# Designing a minibinder for an Araneus ventricosus protein

The target is an endonuclease/exonuclease/phosphatase domain-containing protein from Araneus ventricosus.

Target sequence: MMDCLIAWNCRGFRSKICHIKDLIYEVHVVCIALQETYLKPADISKIKRYSLVRKDNENESGRASGGVALLVSHDTPSSIITLHTNLQAVAVRVMLSNLVTVCTLYLPPSTNVNDRDLDRLVDELPTPFIIIEDFNGHNPLWGSKNTNPRGRQIEEFINTHSLCLLNNGKDTYFHQRSRTFHSLDLALCTPSLAPYFNFRVGVDLRDSDHFPIFLDRVNVVSTSITLLVS

Starting minibinder: MSKDEYRNPVPGNLSGMSLEEQVEFLKEAKEFYEKVEKKLRKKYKGKKILGIRVIIRIDGQTASVPLRGLQEVIDALEQRIKELQ

Modelled complex:
Amino acid sequence: MMDCLIAWNCRGFRSKICHIKDLIYEVHVVCIALQETYLKPADISKIKRYSLVRKDNENESGRASGGVALLVSHDTPSSIITLHTNLQAVAVRVMLSNLVTVCTLYLPPSTNVNDRDLDRLVDELPTPFIIIEDFNGHNPLWGSKNTNPRGRQIEEFINTHSLCLLNNGKDTYFHQRSRTFHSLDLALCTPSLAPYFNFRVGVDLRDSDHFPIFLDRVNVVSTSITLLVS
Amino acid sequence: MSKDEYRNPVPGNLSGMSLEEQVEFLKEAKEFYEKVEKKLRKKYKGKKILGIRVIIRIDGQTASVPLRGLQEVIDALEQRIKELQ
């Protein structure tokens, strides 16, 4: 039995509820990080044996826009981390052999993100932590052909905070209009956690334009170290 | 840009190992990471190391670890060894 963390930009929590339940059935899920939940505060969401920790978001017209959540198994001791950020982010502390902070966030592609807001978010996360999220940035470091401004910003962020990138270079997103694939969803962790988690991308979009990404808890096996210099 | 590759001479699959074998393997892996970390620190002594990353292979998957964070990986291996003893 292998504990698993999942992240998925689901493009609507309520419309994807059956897919979320399927993911829970397929693996031993400790926690699912969800982006673009499109939940309004009055929406009630219930999944048996799971708690939903959420931060909803609305656009100027009052419609649900973006939003993030963490769906946490009742089988895992956990507590909520209260964040003081403008970012669409939520975090929990979960027991996975040791206490680990799991944080998810959603950075809309059209929204400028202040480096200071990212720095403040990291300062609020008890270590060790995992950030699994949709950054909407392009960078060869996680498999993109080119670097865009967001991707450069995120590379600088992960270097400044000495974060490990668990991504394997595979694409996580399908852009229907251009019929192109991109890597937009990242799994980052403090270095102490890198030996314990492997990254994989799901094979099925499950009616979203993003694939679910998975972090499987594993033992460390190393056969090489390759230095990359940027 | 330079690219170096270092290999652990005793690649391991912990499945099926006794507890003592797991501990010995983790000690060897830790020593391997320590040796590589020392070499890279010496290579980049007096130079900016922000943005220098290493790729480590973990059970057929890879992780991109900043050189500045490699000591934390080493410390995590030491902690794992202590937990198994």
């Amino acid at each position: 039995m292998m504990d698993c963390l999942i992240a998925w930009n689901c493009r609507g929590f309520r419309s994807k509820i059956c897919h979320i339940k399927d993911l829970i059935y397929e693996v031993h899920v400790v926690c699912i990080a969800l982006q673009e939940t499109y939940l309004k505060p009055a929406d009630i969401s219930k999944i048996k044996r799971y708690s939903l920790v959420r931060k909803d978001n609305e656009n100027e017209s009052g419609r649900a826009s973006g939003g993030v959540a963490l769906l946490v198994s009742h089988d895992t001791p956990s507590s909520i981390i209260t964040l003081h950020t403008n970012l669409q982010a939520v975090a929990v502390r979960v027991m996975l052999s040791n206490l680990v902070t799991v944080c998810t966030l959603y950075l809309p592609p059209s929204t400028n993100v202040n480096d200071r807001d990212l720095d403040r978010l990291v300062d609020e996360l008890p270590t060790p932590f995992i950030i699994i999220e949709d950054f909407n940035g392009h960078n060869p470091l996680w498999g993109s052909k080119n670097t865009n401004p967001r991707g450069r910003q995120i590379e600088e962020f992960i270097n400044t905070h000495s974060l490990c990138l668990l991504n394997n270079g595979k694409d996580t997103y399908f852009h229907q209009r251009s019929r192109t694939f991109h890597s937009l969803d990242l799994a980052l962790c403090t270095p102490s956690l890198a030996p314990y988690f492997n990254f994989r991308v799901g094979v099925d979009l499950r009616d979203s334009d993003h694939f679910p990404i998975f972090l499987d808890r594993v033992n460390v096996v190393s056969t090489s170290i390759t230095l990359l210099v940027s | 840009m330079s690219k170096d590759e270092y290999r652990n001479p005793v690649p391991g699959n912990l499945s099926g190992m006794s507890l003592e074998e797991q501990v010995e393997f983790l000690k060897e892996a830790k020593e391997f990471y320590e040796k590589v970390e020392k070499k890279l620190r010496k290579k980049y002594k007096g130079k900016k190391i922000l943005g220098i990353r290493v790729i480590i292979r973990i059970d057929g998957q890879t992780a991109s670890v900043p050189l500045r964070g490699l000591q934390e990986v080493i410390d995590a291996l030491e902690q794992r060894i202590k937990e198994l003893q």

All structures and effects on binding described here are computed estimates that have not been tested by experiment.

## The rim near target Phe199 and Asn219

Engineered into the starting design, the p.Gln61Asn mutation is predicted to tighten binding. Gln61, in the binder's third strand, rests against target Asn198. Asparagine carries the same amide on a shorter arm and hydrogen-bonds to the backbone of target Phe199, so the shorter reach seems to suit this site. Farther away, binder Asn8, Gly12 and Leu14 gain hydrogen bonds to the backbone of target Ser222, Val221 and Asn219, respectively, which may also contribute. This candidate becomes the current lead.

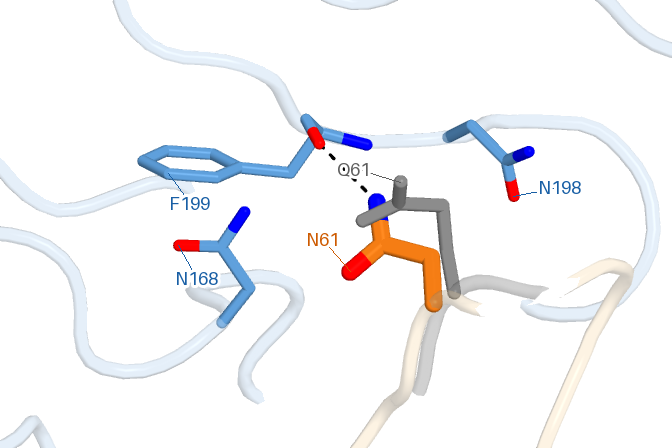
The p.Gln61Asn site with target Asn168, Asn198 and Phe199, showing the old side chain in gray, the new one in orange and target residues in blue. The close-ups each come from a single predicted structure, whose polar contacts are dashed; the text follows the consensus of the predictions, so the two can differ.

Following p.Gln22Arg, the binder is expected to hold the target less tightly than the current lead does. Gln22, in the binder's first helix, only grazes target Asn219, and the longer, positively charged arginine does no more. Meanwhile, binder Gly12 and Leu14 lose their backbone bonds to the target. Disturbance of that loop may explain the decline, and the mutation is dropped.

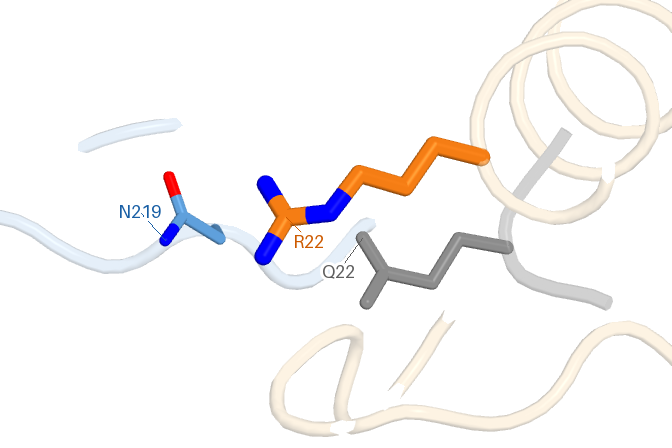
The p.Gln22Arg site with target Asn219.

## The central strands and their flanks

Applied together, p.Gly60Leu and p.Arg68Glu yield a looser predicted binder. Position 60, in a binder loop, has no lasting contact with the target as either residue. Arg68, in the second helix, hydrogen-bonds to target Ser162 and to the backbone of target Asn159 and Thr160. Glutamate keeps only the Ser162 interaction, as fits a side chain that cannot donate hydrogen bonds to backbone carbonyls. However, replacing a flexible glycine could also strain the loop, so neither mutation can be blamed alone. Neither is kept.

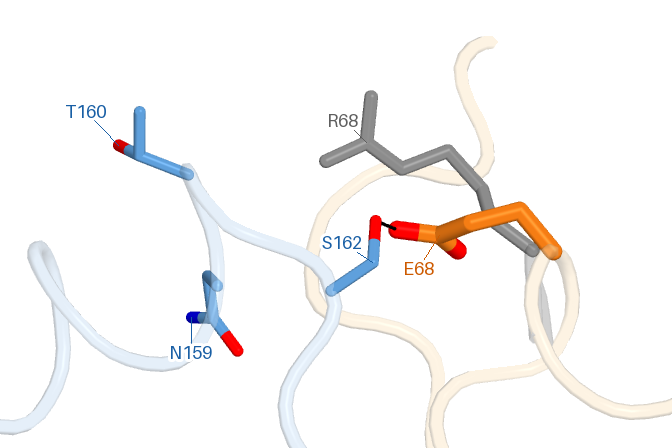
The p.Arg68Glu site with target Asn159, Thr160 and Ser162.

Per the model, binding after p.Ile56Phe and p.Ile58Thr moves upward relative to the current lead. Both lie in the binder's second strand, which pairs with a target strand. Ile56 only brushes the target, whereas the larger phenylalanine settles against target Ser222 and Ile225. Thr58, smaller and more polar than isoleucine, maintains the contact with target Val220. Binder Gln22 also gains a hydrogen bond to target Asn219, and binder Tyr33 gains one to the backbone of target Ser222. Better filling by the aromatic ring is a plausible explanation, although the two effects are not separated. Both mutations join p.Gln61Asn in the current lead.

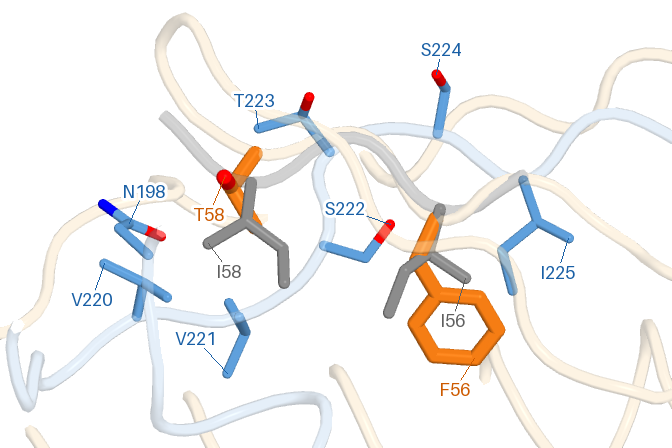
The p.Ile56Phe and p.Ile58Thr sites with target Asn198 and the stretch from Val220 to Ile225.

Following p.Glu5Asp and p.Ser64Asn, the target is predicted to be bound worse than by the current lead. Position 5, in the binder's first strand, only skims the target with either acidic side chain. In the third strand, Asn64 keeps serine's backbone bond to target Leu165 and adds contact with that leucine. Yet binder Arg53 loses touch with target Leu141, and binder Asn61 loses its bond to target Phe199. These losses may outweigh the added contact, and the pair is discarded.

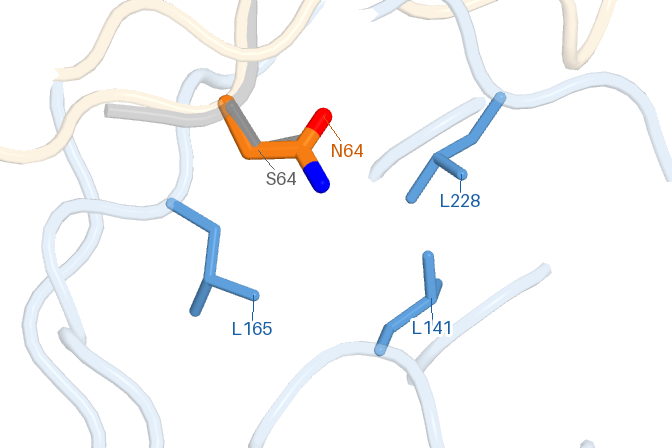
The p.Ser64Asn site with target Leu141, Leu165 and Leu228.

Engineered into the current lead, p.Asn8Glu and p.Arg57Pro greatly loosen predicted binding. Binder Asn8, in the first strand, hydrogen-bonds to the backbone of target Ser222 and Thr223, while glutamate merely leans on target Ser224. Binder Arg57, in the second strand, pairs through its backbone with target Thr223 and Ser224. Proline has no backbone NH to donate, and that pairing disappears, though a bond to target Ser222 survives. Binder Asp4, Tyr6 and Gly12 lose backbone bonds as well. Either mutation could be unzipping the strands, and both are set aside.

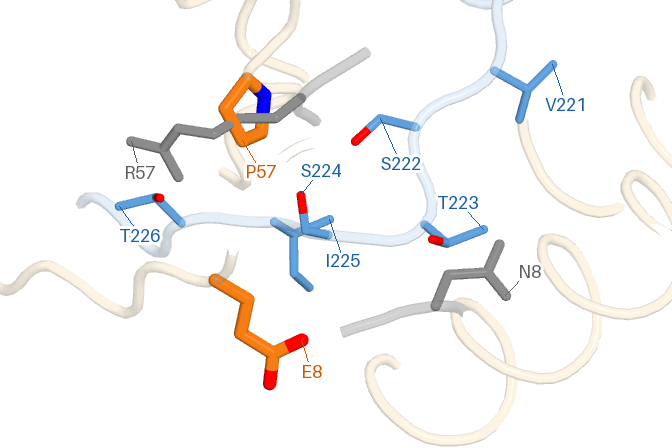
The p.Asn8Glu and p.Arg57Pro sites with target Val221 through Thr226.

Following p.Ser15Asp and p.Phe56Gln, this binder is expected to bind less tightly. Binder Ser15, in a loop, lightly touches target Asn219, and aspartate makes no consistent contact. Binder Gln56 gives up phenylalanine's contacts with target Ser222 and Ile225, instead meeting target Leu227 and hydrogen-bonding to the backbone of target Ala194. The bonds gained earlier by binder Gln22 and Tyr33 vanish. This fits a preference for a large hydrophobic group at position 56, though the aspartate may share responsibility. The current lead stands.

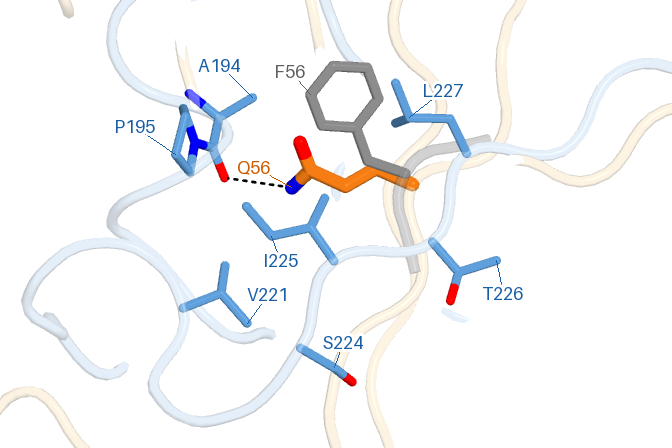
The p.Phe56Gln site with target Ala194, Pro195, Val221 and Ser224 through Leu227.

The pair p.Ala63Ile and p.Ser64Asn, applied to the binder's third strand, yields a looser binder in the prediction. Ala63 makes only glancing contact with target Leu165 and Leu166, whereas isoleucine reaches target Ala194 and Val221. Asn64 again keeps its backbone bond and lies against target Leu165. Despite these additions, binder Asn8 and Leu14 lose hydrogen bonds to target Ser222 and Asn219. Extra bulk may be displacing the target segment they hold. Neither mutation is carried forward.

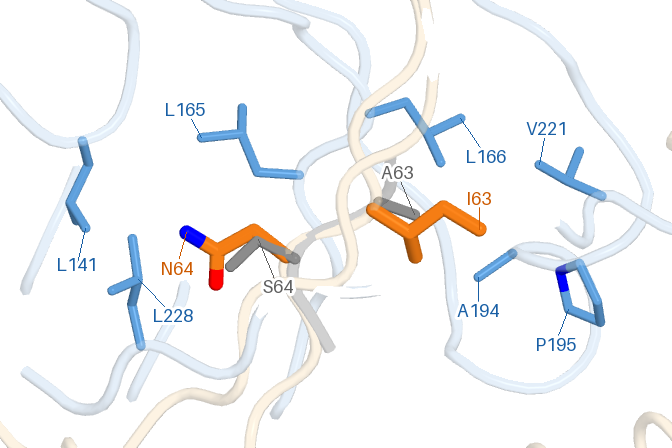
The p.Ala63Ile and p.Ser64Asn sites with target Leu141, Leu165, Leu166, Ala194, Pro195, Val221 and Leu228.

Per the model, binding after p.Ile55Lys moves neither up nor down to any clear degree. In the binder's second strand, both residues form a backbone bond with target Thr226 and lie against target Leu228. The backbone bond needs no particular side chain, and the hydrocarbon stem of lysine can probably stand in for isoleucine. With no predicted advantage, the current lead keeps Ile55.

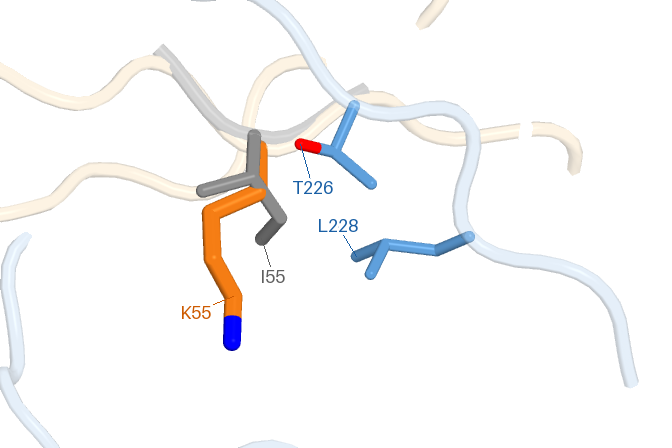
The p.Ile55Lys site with target Thr226 and Leu228.

## Around the target loop from Ser162 to Leu166

Following p.Pro66Lys, the target is predicted to be bound far worse. Pro66, in the binder's third strand, nestles against target Ser162, Leu163 and Cys164. With lysine, the model cannot place the binder reliably, so no new contacts can be described. A compact, rigid, uncharged ring probably fits this surface in a way that a flexible, charged chain cannot. Proline stays.

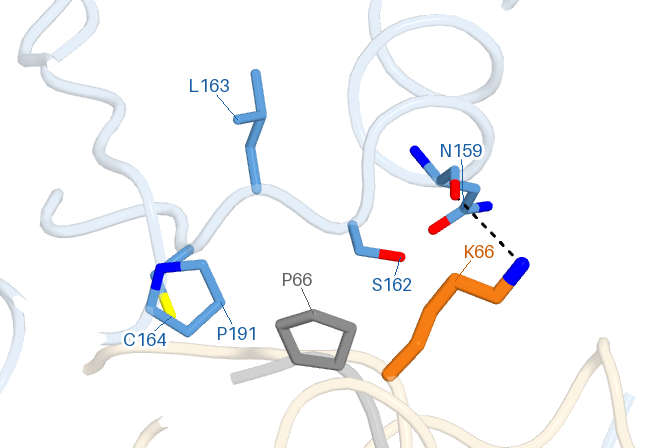
The p.Pro66Lys site with target Asn159, Ser162, Leu163, Cys164 and Pro191.

Introduced into the current lead, p.Leu50Ile and p.Ala63Ile sharply weaken modeled binding. Leu50, in a binder loop, touches target Asn159, and isoleucine, which branches closer to the backbone, loses that contact. Binder Ile63 again reaches target Ala194 and Val221. Binder Val10 and Gly12 gain bonds to target Ser222, but binder Asp4, Tyr6 and Asn8 lose hydrogen bonds to the target backbone. Both candidates containing Ile63 thus disturb Asn8, which suggests crowding, although the mutation is never tested alone. The pair is dropped.

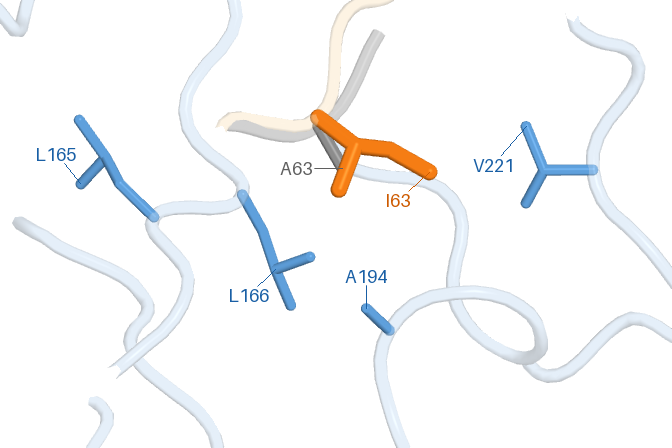
The p.Ala63Ile site with target Leu165, Leu166, Ala194 and Val221.

Following p.Val65Trp and p.Glu72Ser, the binder is expected to bind much less tightly. Binder Val65, in the third strand, contacts target Cys164, and binder Glu72, in the second helix, lies against target Pro191. The mutated binder has no dependable modeled position on the target. Tryptophan may be too large for valine's space, serine may be too short to reach the proline, or both. Neither is retained.

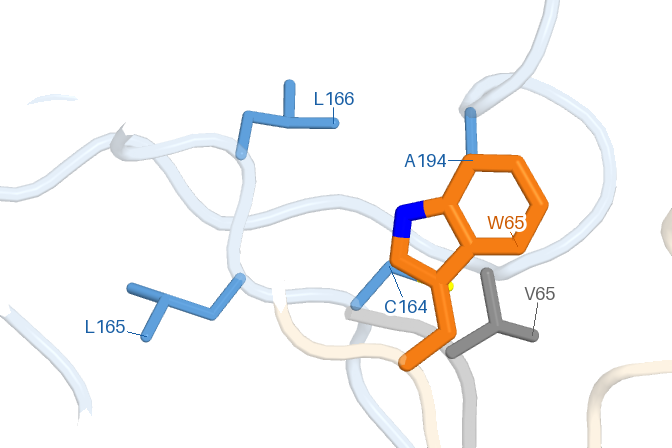
The p.Val65Trp site with target Cys164, Leu165, Leu166 and Ala194.

Together, p.Arg57Gln and p.Pro66Asp yield a far looser predicted binder. In the current lead, binder Arg57 bonds through its backbone to target Ser222, Thr223 and Ser224, while binder Pro66 covers target Ser162 through Cys164. Once both change, the arrangement of the complex is uncertain. Glutamine could in principle preserve backbone pairing, so the earlier lysine result makes loss of proline the stronger suspect, without clearing position 57. The current lead is unchanged.

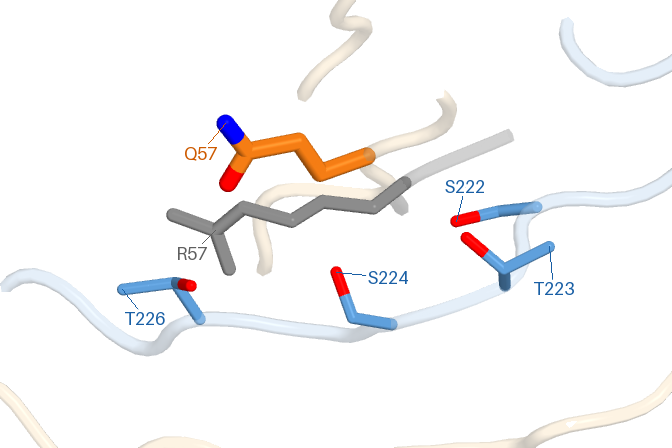
The p.Arg57Gln site with target Ser222, Thr223, Ser224 and Thr226.

## The binder's first strand and loop

Per the model, binding after p.Asn8Phe falls steeply. Binder Asn8 hydrogen-bonds to the backbone of target Ser222 and pairs with target Thr223. Phenylalanine has no polar side-chain group and only brushes Thr223. Binder Gly12, Leu14 and Gln22 also lose their bonds to target Val221 and Asn219. Taken with the glutamate candidate, this suggests that a small, neutral amide helps align the whole segment. Asn8 stays.

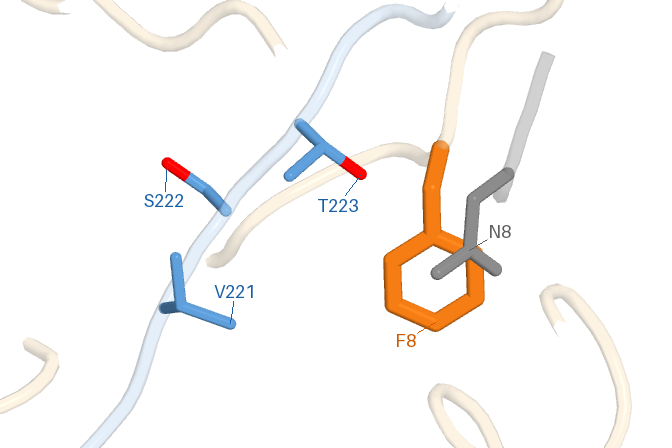
The p.Asn8Phe site with target Val221, Ser222 and Thr223.

Following p.Pro11Val and p.Lys43Leu, the target is expected to be bound much worse. Binder Pro11, in the loop, grazes target Val221, whereas valine lies against target Thr223. In the first helix, binder Lys43 rests on target Leu227, which the shorter leucine scarcely reaches. New contacts form around target Val220 and Val221, but binder Gly12 and Gln22 lose their hydrogen bonds and binder Val54 parts from target Leu227. Lost loop rigidity, lost reach or both may be responsible. The pair is discarded.

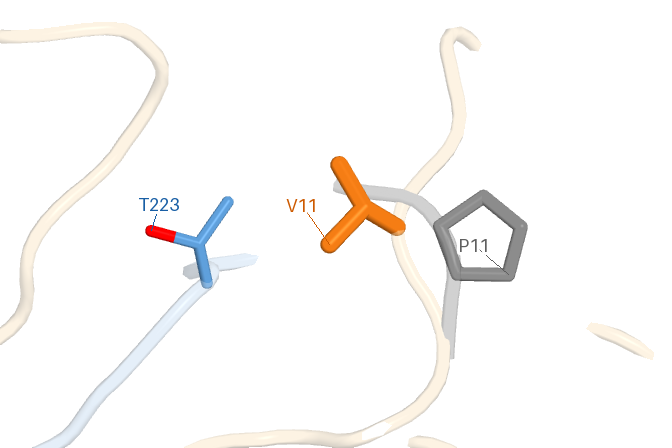
The p.Pro11Val site with target Thr223.

## The surface near target Leu141 and Leu165

Engineered into the current lead, p.Ser64Tyr is predicted to loosen binding greatly. Like serine, tyrosine in this third-strand position bonds to the backbone of target Leu165. It also contacts target Leu141 and Leu165 and hydrogen-bonds to target Asn159. However, the binder moves on the target, and binder Asp4, Tyr6 and Asn8 lose their bonds to the target backbone. The ring appears to fit only at the expense of strand pairing. Since both Asn64 candidates also fare worse, a small residue seems preferable, and Ser64 stays.

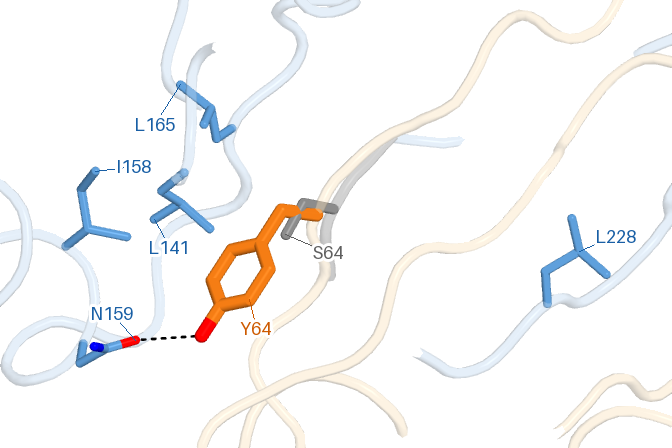
The p.Ser64Tyr site with target Leu141, Ile158, Asn159, Leu165 and Leu228.

## The whole interface

The best design overall carries p.Ile56Phe, p.Ile58Thr and p.Gln61Asn. It is predicted to bind far better than the starting design, and its interface is modeled with confidence.

Final minibinder: MSKDEYRNPVPGNLSGMSLEEQVEFLKEAKEFYEKVEKKLRKKYKGKKILGIRVIFRTDGNTASVPLRGLQEVIDALEQRIKELQ

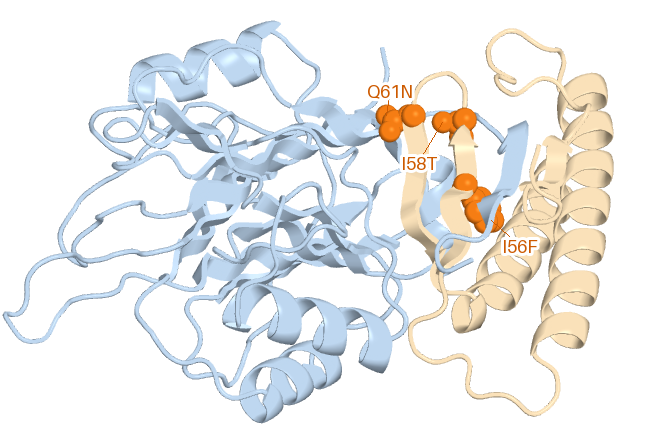
The final complex, with the target in pale blue, the binder in pale orange and side chains that differ from the start as orange spheres.

The predictions favor a binder that holds the target segment from Asn219 to Leu228 through backbone hydrogen bonds, supplied by binder Asp4, Tyr6, Asn8, Gly12, Leu14, Arg53, Ile55 and Arg57. Binder Phe32, Tyr33, Val36, Leu40, Tyr44, Val54 and Phe56 provide hydrophobic cover for target Ile225 and Leu227, helped by the long stem of Lys43. Neutral amides suit binder positions 8, 22 and 61, where they meet target Ser222, Asn219 and Phe199. Threonine serves at position 58 alongside Phe56, and position 55 accepts isoleucine or lysine.

Against target Ser162 through Leu165, the predictions favor compact binder residues: serine at 64, proline at 66 and, on evidence from paired mutations only, alanine at 63 and valine at 65. They disfavor an aromatic ring at 8 or 64, a charge at 66 and probably proline at 57. Above all, added local contact tends not to improve predicted binding when it comes at the cost of backbone hydrogen bonds elsewhere.